ProX from Sporobacter termitidis is a prolyl-tRNA editing protein, one of a family that removes wrongly attached amino acids from tRNA. Its binding site here comprised a strand, the loop leading into it and a partly hydrophobic surface formed by neighbouring helices.

Target sequence: MVKNLFLRDAKGKRHFLVVLDKDKKADLAGIREQLGCSKLSFASEERLMKHLQLTKGAVTPLGVFGNPEANVEVLLDKDLVGCPNLGVHPCDNTATVVLSYEDLVKCIESNGNSIALLNL

Starting 70-residue minibinder: QEYARIFIRMLRTIKRRFPDLSPEVLAKIDRIMDNYERNGSLSYEDIREAEVIFAKYTGNFRIYVHHRNQ

The predicted pose of the binder on its target:
């Protein structure tokens, strides 16, 4: 299973969807350093609804399909590369979507969002 | 069914971003979306048909719906 964070930059102009193994902890300072951007913080529920049409506790990489502008930047943990069976909740823990890393990338790219690989 | 909403968004995105869909694929998408509007949910059959469509345009994946108490 993966877990997801929805972050914003200091000015609130850029939004990031971070995807990593559920048992890892994301380091926001480390993410900022790799991106070379302003300070990162968790985005508000209002920003989550506006940009991904998701509610609190329902963040998922499939949420990109709620972002028709495709301006949310997706950040994938390098440790996910090559995984054959990633588990993703589609906003609801009563269902699970199982897909390869390659298909996860294809899903995200099919909506038009950018992807960056990070060392998380 | 909150997961159904995500799958409907995926189908809507496919219609928007792939304008050259065959009449057969368009009819399947429209039927699945109409079923969701009418019933507020997706049947198991609709989910399986959506998987076939997703495999072609968004990604090959399996959807597992967890059983609920009867």
């Amino acid at each position: 299973m993966v877990k997801n964070l929805f972050l914003r930059d200091a000015k609130g102009k850029r939004h990031f969807l971070v995807v990593l193994d559920k048992d890892k902890k994301a380091d926001l300072a480390g993410i900022r350093e790799q991106l070379g951007c302003s300070k990162l913080s968790f985005a508000s529920e209002e920003r989550l609804m506006k940009h991904l049409q998701l509610t609190k506790g329902a963040v998922t990489p499939l949420g990109v399909f709620g972002n028709p502008e495709a301006n949310v930047e997706v950040l994938l943990d390098k440790d996910l590369v090559g995984c054959p069976n990633l588990g993703v909740h589609p906003c609801d823990n009563t269902a699970t979507v199982v897909l390869s890393y390659e298909d996860l990338v294809k899903c995200i790219e099919s909506n038009g969002n950018s992807i960056a690989l990070l060392n998380l | 069914q909150e997961y159904a909403r995500i799958f409907i968004r995926m189908l809507r995105t496919i219609k928007r971003r792939f304008p050259d869909l065959s009449p057969e694929v368009l009819a399947k998408i429209d039927r699945i979306m109409d079923n969701y509007e009418r019933n507020g949910s997706l049947s198991y059959e609709d989910i399986r048909e959506a998987e076939v469509i997703f495999a072609k345009y968004t990604g090959n994946f399996r959807i597992y719906v967890h059983h609920r108490n009867q």

All structures and binding outcomes described here were computed, not measured.

The binder's first helix lay against the target's Pro90 and Phe65, while its Arg62, Tyr64 and His66 paired backbone to backbone with the target's Val98, Thr96 and Thr94. Every change below was made in the binder.

## Round 1: Asn60Asp and Tyr64His

This pair came out about level with the start in the prediction and was not kept. Loop position 60 still bonded through its backbone to the target's Asp103. On the strand, His64 retained tyrosine's backbone pairing with target Thr96 and its contact with Val98.

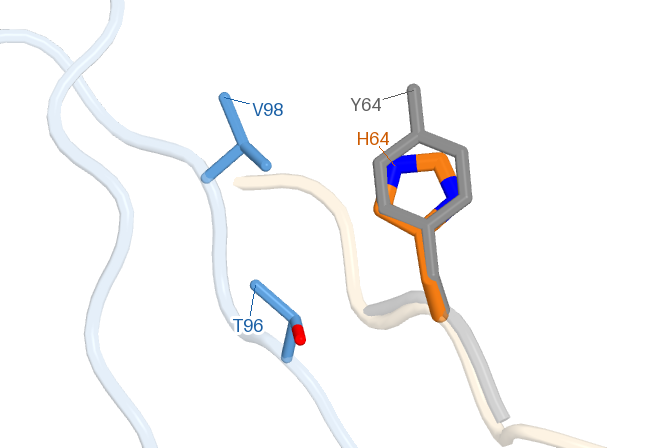
Tyr64His beside target Thr96 and Val98, with the old side chain gray, the new one orange and target residues blue. Each close-up shows one of several predicted models, with close polar atoms joined by dashes; only those that persist from model to model count as bonds in the text.

## Round 2: Tyr3Trp and Asn60Lys

The variant was expected to be a stronger binder and became the best design so far. In the first helix, Tyr3 had touched the target's Pro90, Asp92 and Ala95. The larger tryptophan left Asp92, additionally reached target Leu62, Val88, His89 and Val97, and hydrogen-bonded to Pro90's backbone. Lys60 merely preserved the existing backbone bond, so fuller hydrophobic packing is a plausible, though unisolated, explanation.

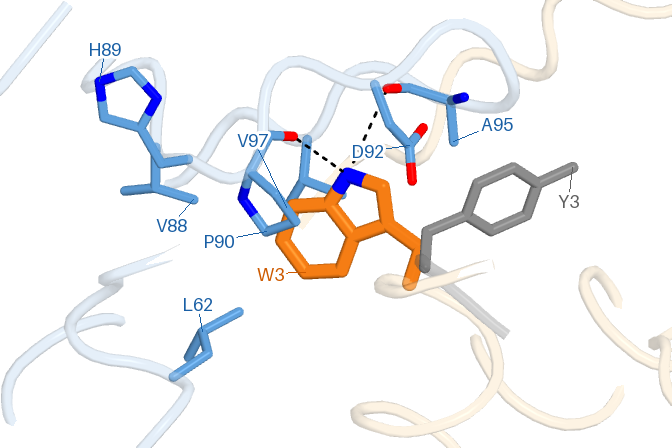
Tyr3Trp among target Leu62, Val88, His89, Pro90, Asp92, Ala95 and Val97.

## Round 3: Gly59Arg and Lys60Arg

These loop changes left the design far less likely to bind, by the model, which could no longer place it reliably. Gly59 had only grazed the target's Asp103, Lys106 and Cys107. Arginine there may have crowded the site or strained a turn suited to glycine, though Arg60 could also have contributed.

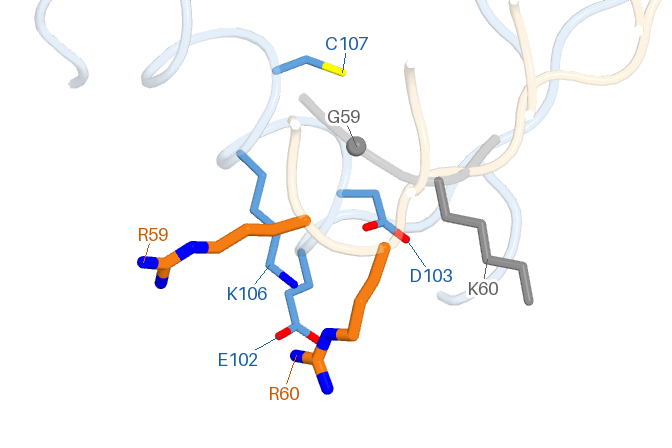
Gly59Arg and Lys60Arg, laid onto the earlier pose, near target Glu102, Asp103, Lys106 and Cys107.

## Round 4: Lys60His and His66Thr

The prediction put this variant behind the best design so far. His60 kept the backbone bond to target Asp103. Just beyond the binder's strand, Thr66 still paired with target Thr94 and bonded to Asn93's backbone, but lost histidine's hydrogen bonds to Thr96, perhaps for lack of reach.

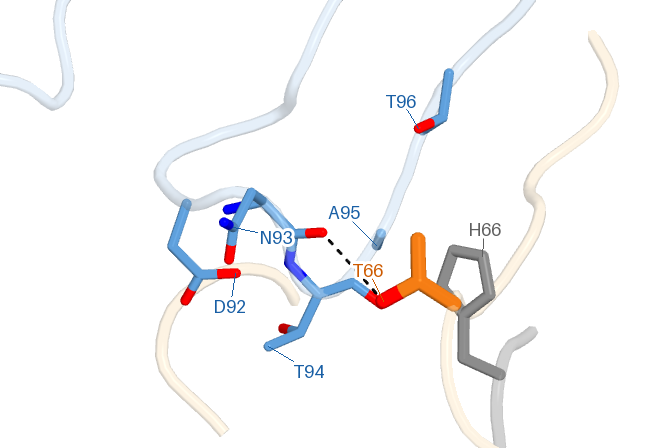
His66Thr beside the target stretch from Asp92 to Thr96.

## Round 5: Thr13Tyr and Val65Asn

A much weaker binder was expected from this pair. In the first helix, Tyr13 still touched target Phe65 but traded threonine's hydrogen bond to Asn111 for one to Ser110's backbone. The binder's Arg17 lost its own hold on Ser110, suggesting that the bulky ring displaced it. Strand position 65 made little contact either way.

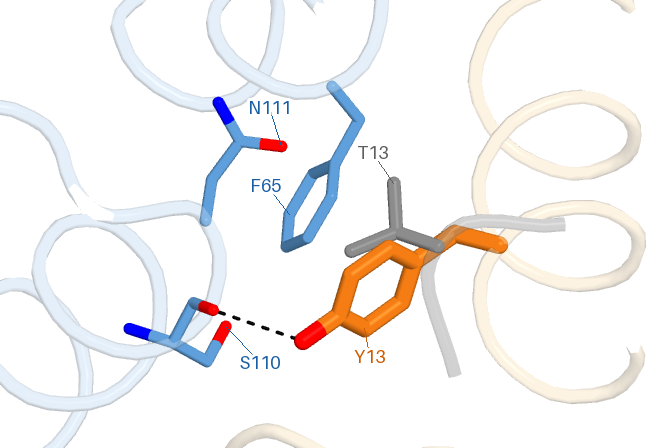
Thr13Tyr beside target Phe65, Ser110 and Asn111.

## Round 6: Trp3Thr and Thr58Ser

This design fell far behind in the prediction. Thr3 only brushed the target surface around Pro90 that tryptophan had covered. In the third helix, Ser58 gained a backbone bond to target Cys107 but gave up threonine's contacts with Phe65 and Ser110. Both smaller side chains probably left packing unfilled.

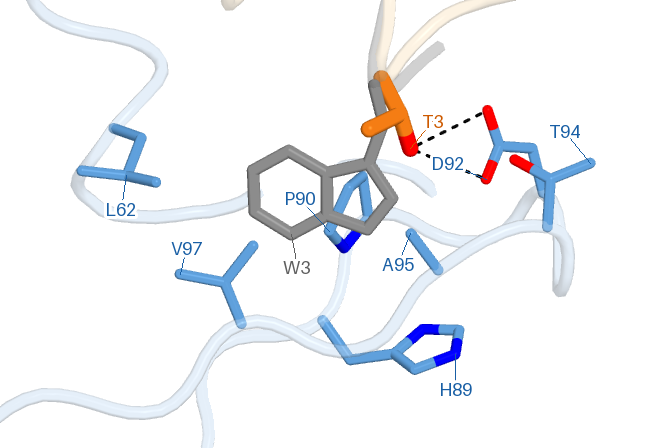
Trp3Thr near target Leu62, Pro90, Ala95 and Val97.

## Round 7: Arg62Met and Ile63Met

By the model, these strand changes made binding less likely. Met62 kept the backbone pairing with target Val98 but could not replace arginine's hydrogen bond to Asn85. Met63 added target Ala95 to isoleucine's contact with Val97, while the binder's Trp3 lost Ala95 and its Phe61 lost Cys107. The new contact may have come at its neighbours' expense.

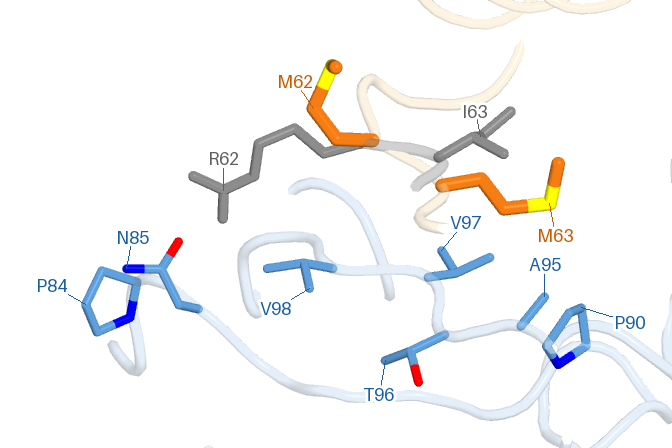
Arg62Met and Ile63Met near target Asn85, Ala95, Val97 and Val98.

## Round 8: Trp3Tyr and Tyr64Glu

The result was expected to be a weaker binder. Tyr3 retreated to its original, smaller footprint on the target's Pro90, Asp92 and Ala95. Glu64 retained the strand pairing and the contact with target Val98, but no longer packed against Thr96. Either loss of packing could have mattered.

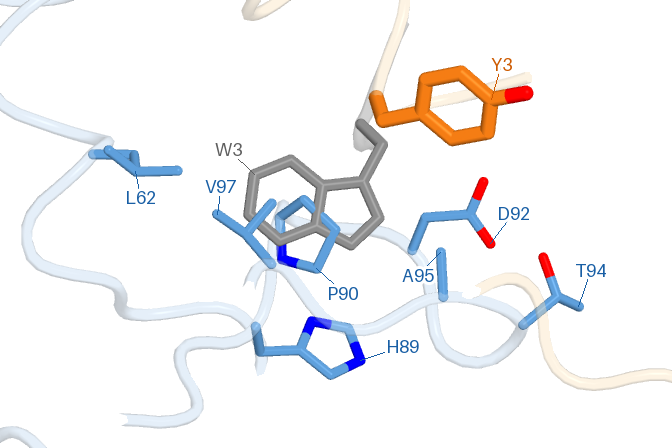
Trp3Tyr near target Leu62, Pro90, Asp92, Ala95 and Val97.

## Round 9: Tyr64Asn and Val65Ile

This pair came out behind in the prediction. Asn64 held the backbone bond to target Thr96 but lost tyrosine's packing on Thr96 and Val98, suggesting that strand pairing benefits from side-chain cover. Ile65, like valine, scarcely met the target.

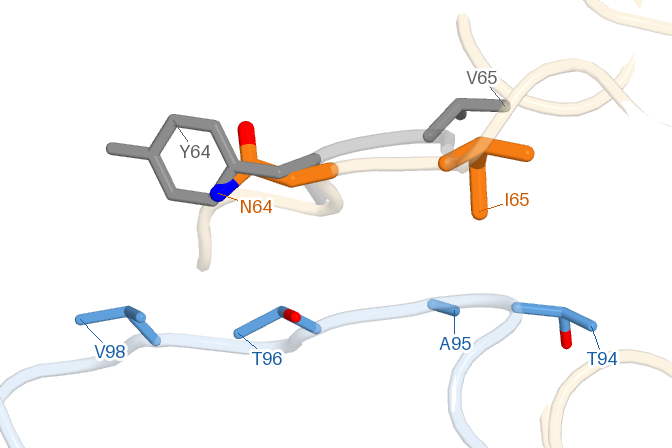
Tyr64Asn and Val65Ile beside target Thr94, Ala95, Thr96 and Val98.

## Round 10: Arg16His and Gly59Arg

The model judged binding far less likely and found no dependable arrangement of the complex. Arg16, in the first helix, had only skimmed the target's Pro68 and Asn111. Gly59Arg had now accompanied this outcome twice, casting suspicion on it, although it was never tried alone.

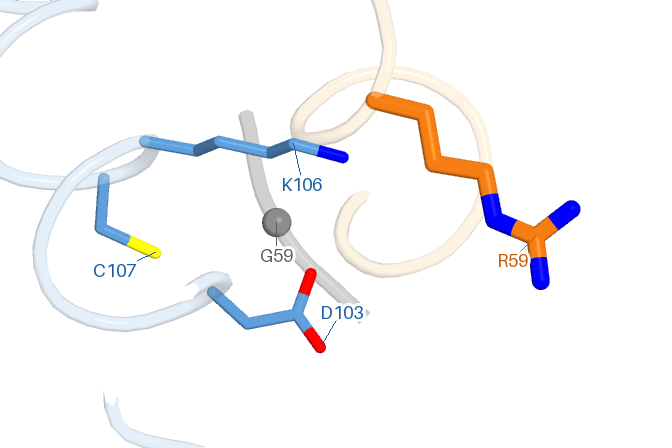
Gly59Arg, laid onto the earlier pose, near target Asp103, Lys106 and Cys107.

## Round 11: Tyr57Leu and Tyr64Phe

This variant dropped far behind in the prediction, its position on the target uncertain. Tyr57, in the third helix, had hardly touched target Ser110, and phenylalanine preserves the ring that Tyr64 laid on target Thr96 and Val98. The contacts do not explain so large a drop.

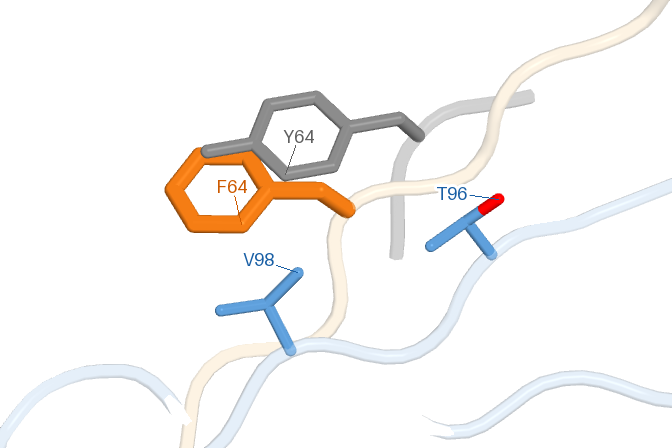
Tyr64Phe beside target Thr96 and Val98.

## Round 12: Phe61Met and His67Asp

The design came out ahead in the prediction, and both changes were carried forward. In the loop before the strand, Met61 kept phenylalanine's contacts with target Val97 and Leu99 but lost Cys107. Position 67 had no consistent contact before or after. Flexible methionine may fit this hydrophobic patch more comfortably, but the contacts show no clear cause.

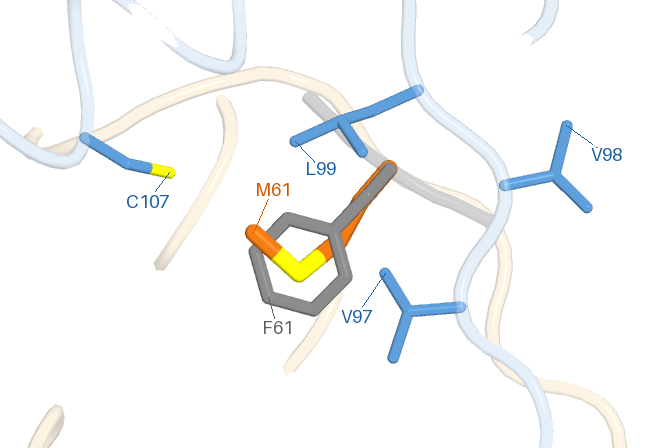
Phe61Met near target Val97, Val98, Leu99 and Cys107.

## Round 13: Met61Glu and Tyr64Glu

Binding became far less likely, by the model, and no reliable complex emerged. Both changes put charges where side chains had covered nonpolar target residues: Val97 and Leu99 for Met61, Val98 for Tyr64. Glu64 had allowed a complex in round 8, so the cost of burying Glu61 is a reasonable suspect.

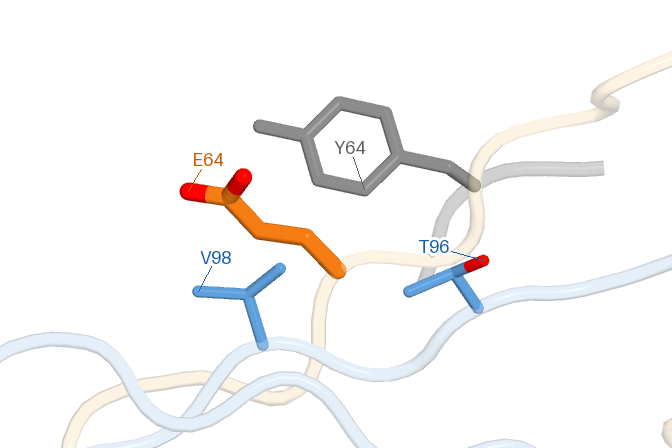
Tyr64Glu, laid onto the earlier pose, beside target Thr96 and Val98.

## Round 14: Arg16Trp and Arg62Ile

This was expected to be a far weaker binder, and it could not be placed with confidence. Arg16 had been peripheral, and Arg62 had paired with target Val98 through its backbone, which isoleucine could in principle also do. The contacts leave the result unexplained.

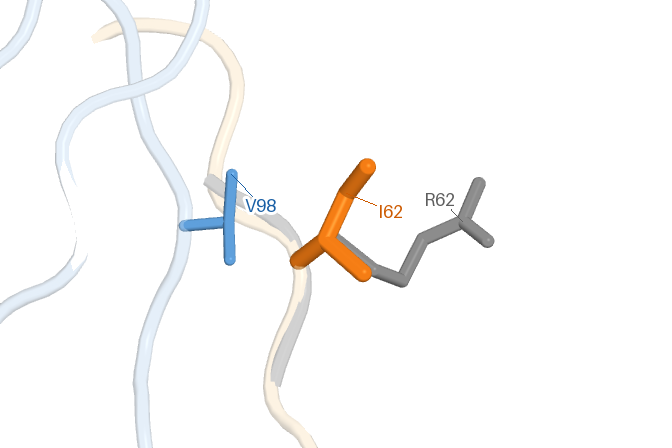
Arg62Ile beside target Val98.

## Round 15: Glu2Asp and Met61Gln

The prediction placed this pair far behind, without a trustworthy binding position. Glu2, at the start of the first helix, had made only glancing contact around target Asp92. Glutamine resembles methionine in size but is polar, so it probably suited target Val97 and Leu99 poorly even without a charge.

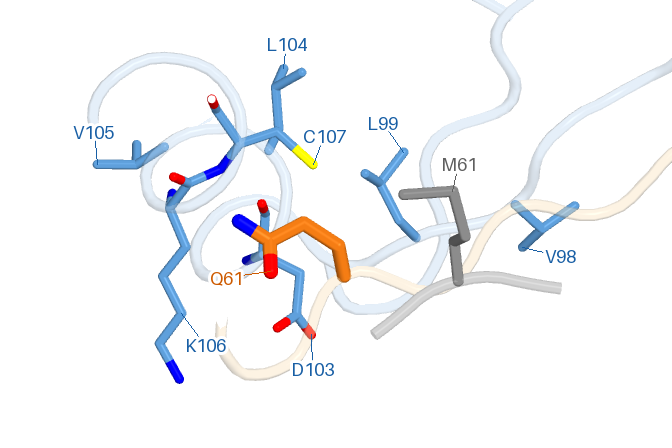
Met61Gln, laid onto the earlier pose, near target Val98, Leu99, Asp103 and Cys107.

## Round 16: Glu2Ser and Thr13Asn

The model found this variant more likely to bind, and both changes were kept. Ser2 hydrogen-bonded to the target's Asp92, which glutamate's like charge may have repelled. Asn13 stayed against target Phe65 and bonded to Asn111, as Thr13 had in round 5's comparison but no longer did. These bonds may have outweighed contacts lost elsewhere, including binder Arg17's with target Asn111.

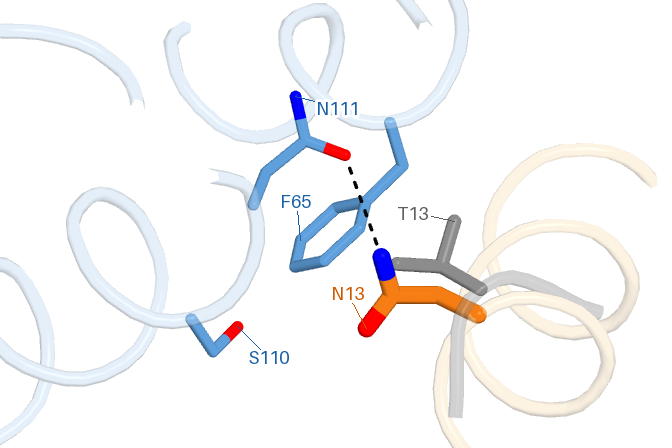
Thr13Asn beside target Phe65, Ser110 and Asn111.

## What the target wants

The best design overall came from round 16 and combined Glu2Ser, Tyr3Trp, Thr13Asn, Asn60Lys, Phe61Met and His67Asp. It was expected to be a far stronger binder than the start, with a confidently modelled interface.

Final sequence: QSWARIFIRMLRNIKRRFPDLSPEVLAKIDRIMDNYERNGSLSYEDIREAEVIFAKYTGKMRIYVHDRNQ

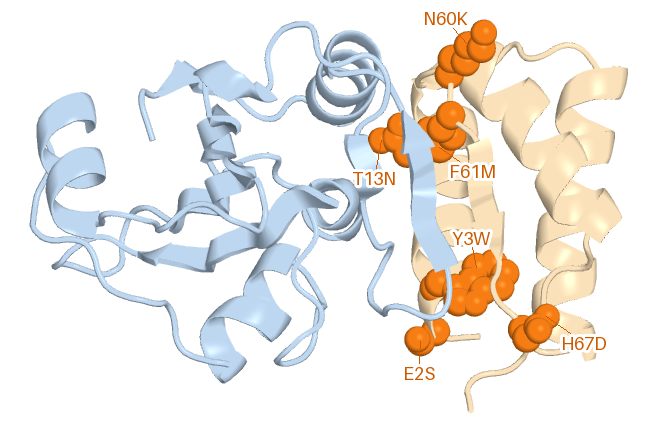
The final complex, with the target pale blue, the binder pale orange and side chains that differ from the start as orange spheres.

Because changes came in pairs, preferences at single positions remain inferences. The predictions favor a first helix with a large aromatic at position 3, where the final tryptophan covered target Pro90, Thr94 and Ala95. Nonpolar Ile6, Phe7 and Met10 in the binder extended that packing across target Leu62, Pro90, Val97 and Phe65. Compact polar residues at binder positions 2 and 13 suited target Asp92 and Asn111, while the binder's Arg9 and Arg17 bonded to the backbones of target Gln53 and Ser110.

The predictions also favor keeping the binder's Arg62, Tyr64 and His66 paired along the target's strand, preceded by glycine at 59 and a hydrophobic residue at 61. Position 60 bonded through its backbone and appeared more tolerant. They disfavor a small side chain at 3, a bulky ring at 13, arginine at 59, and polar or charged residues at 61.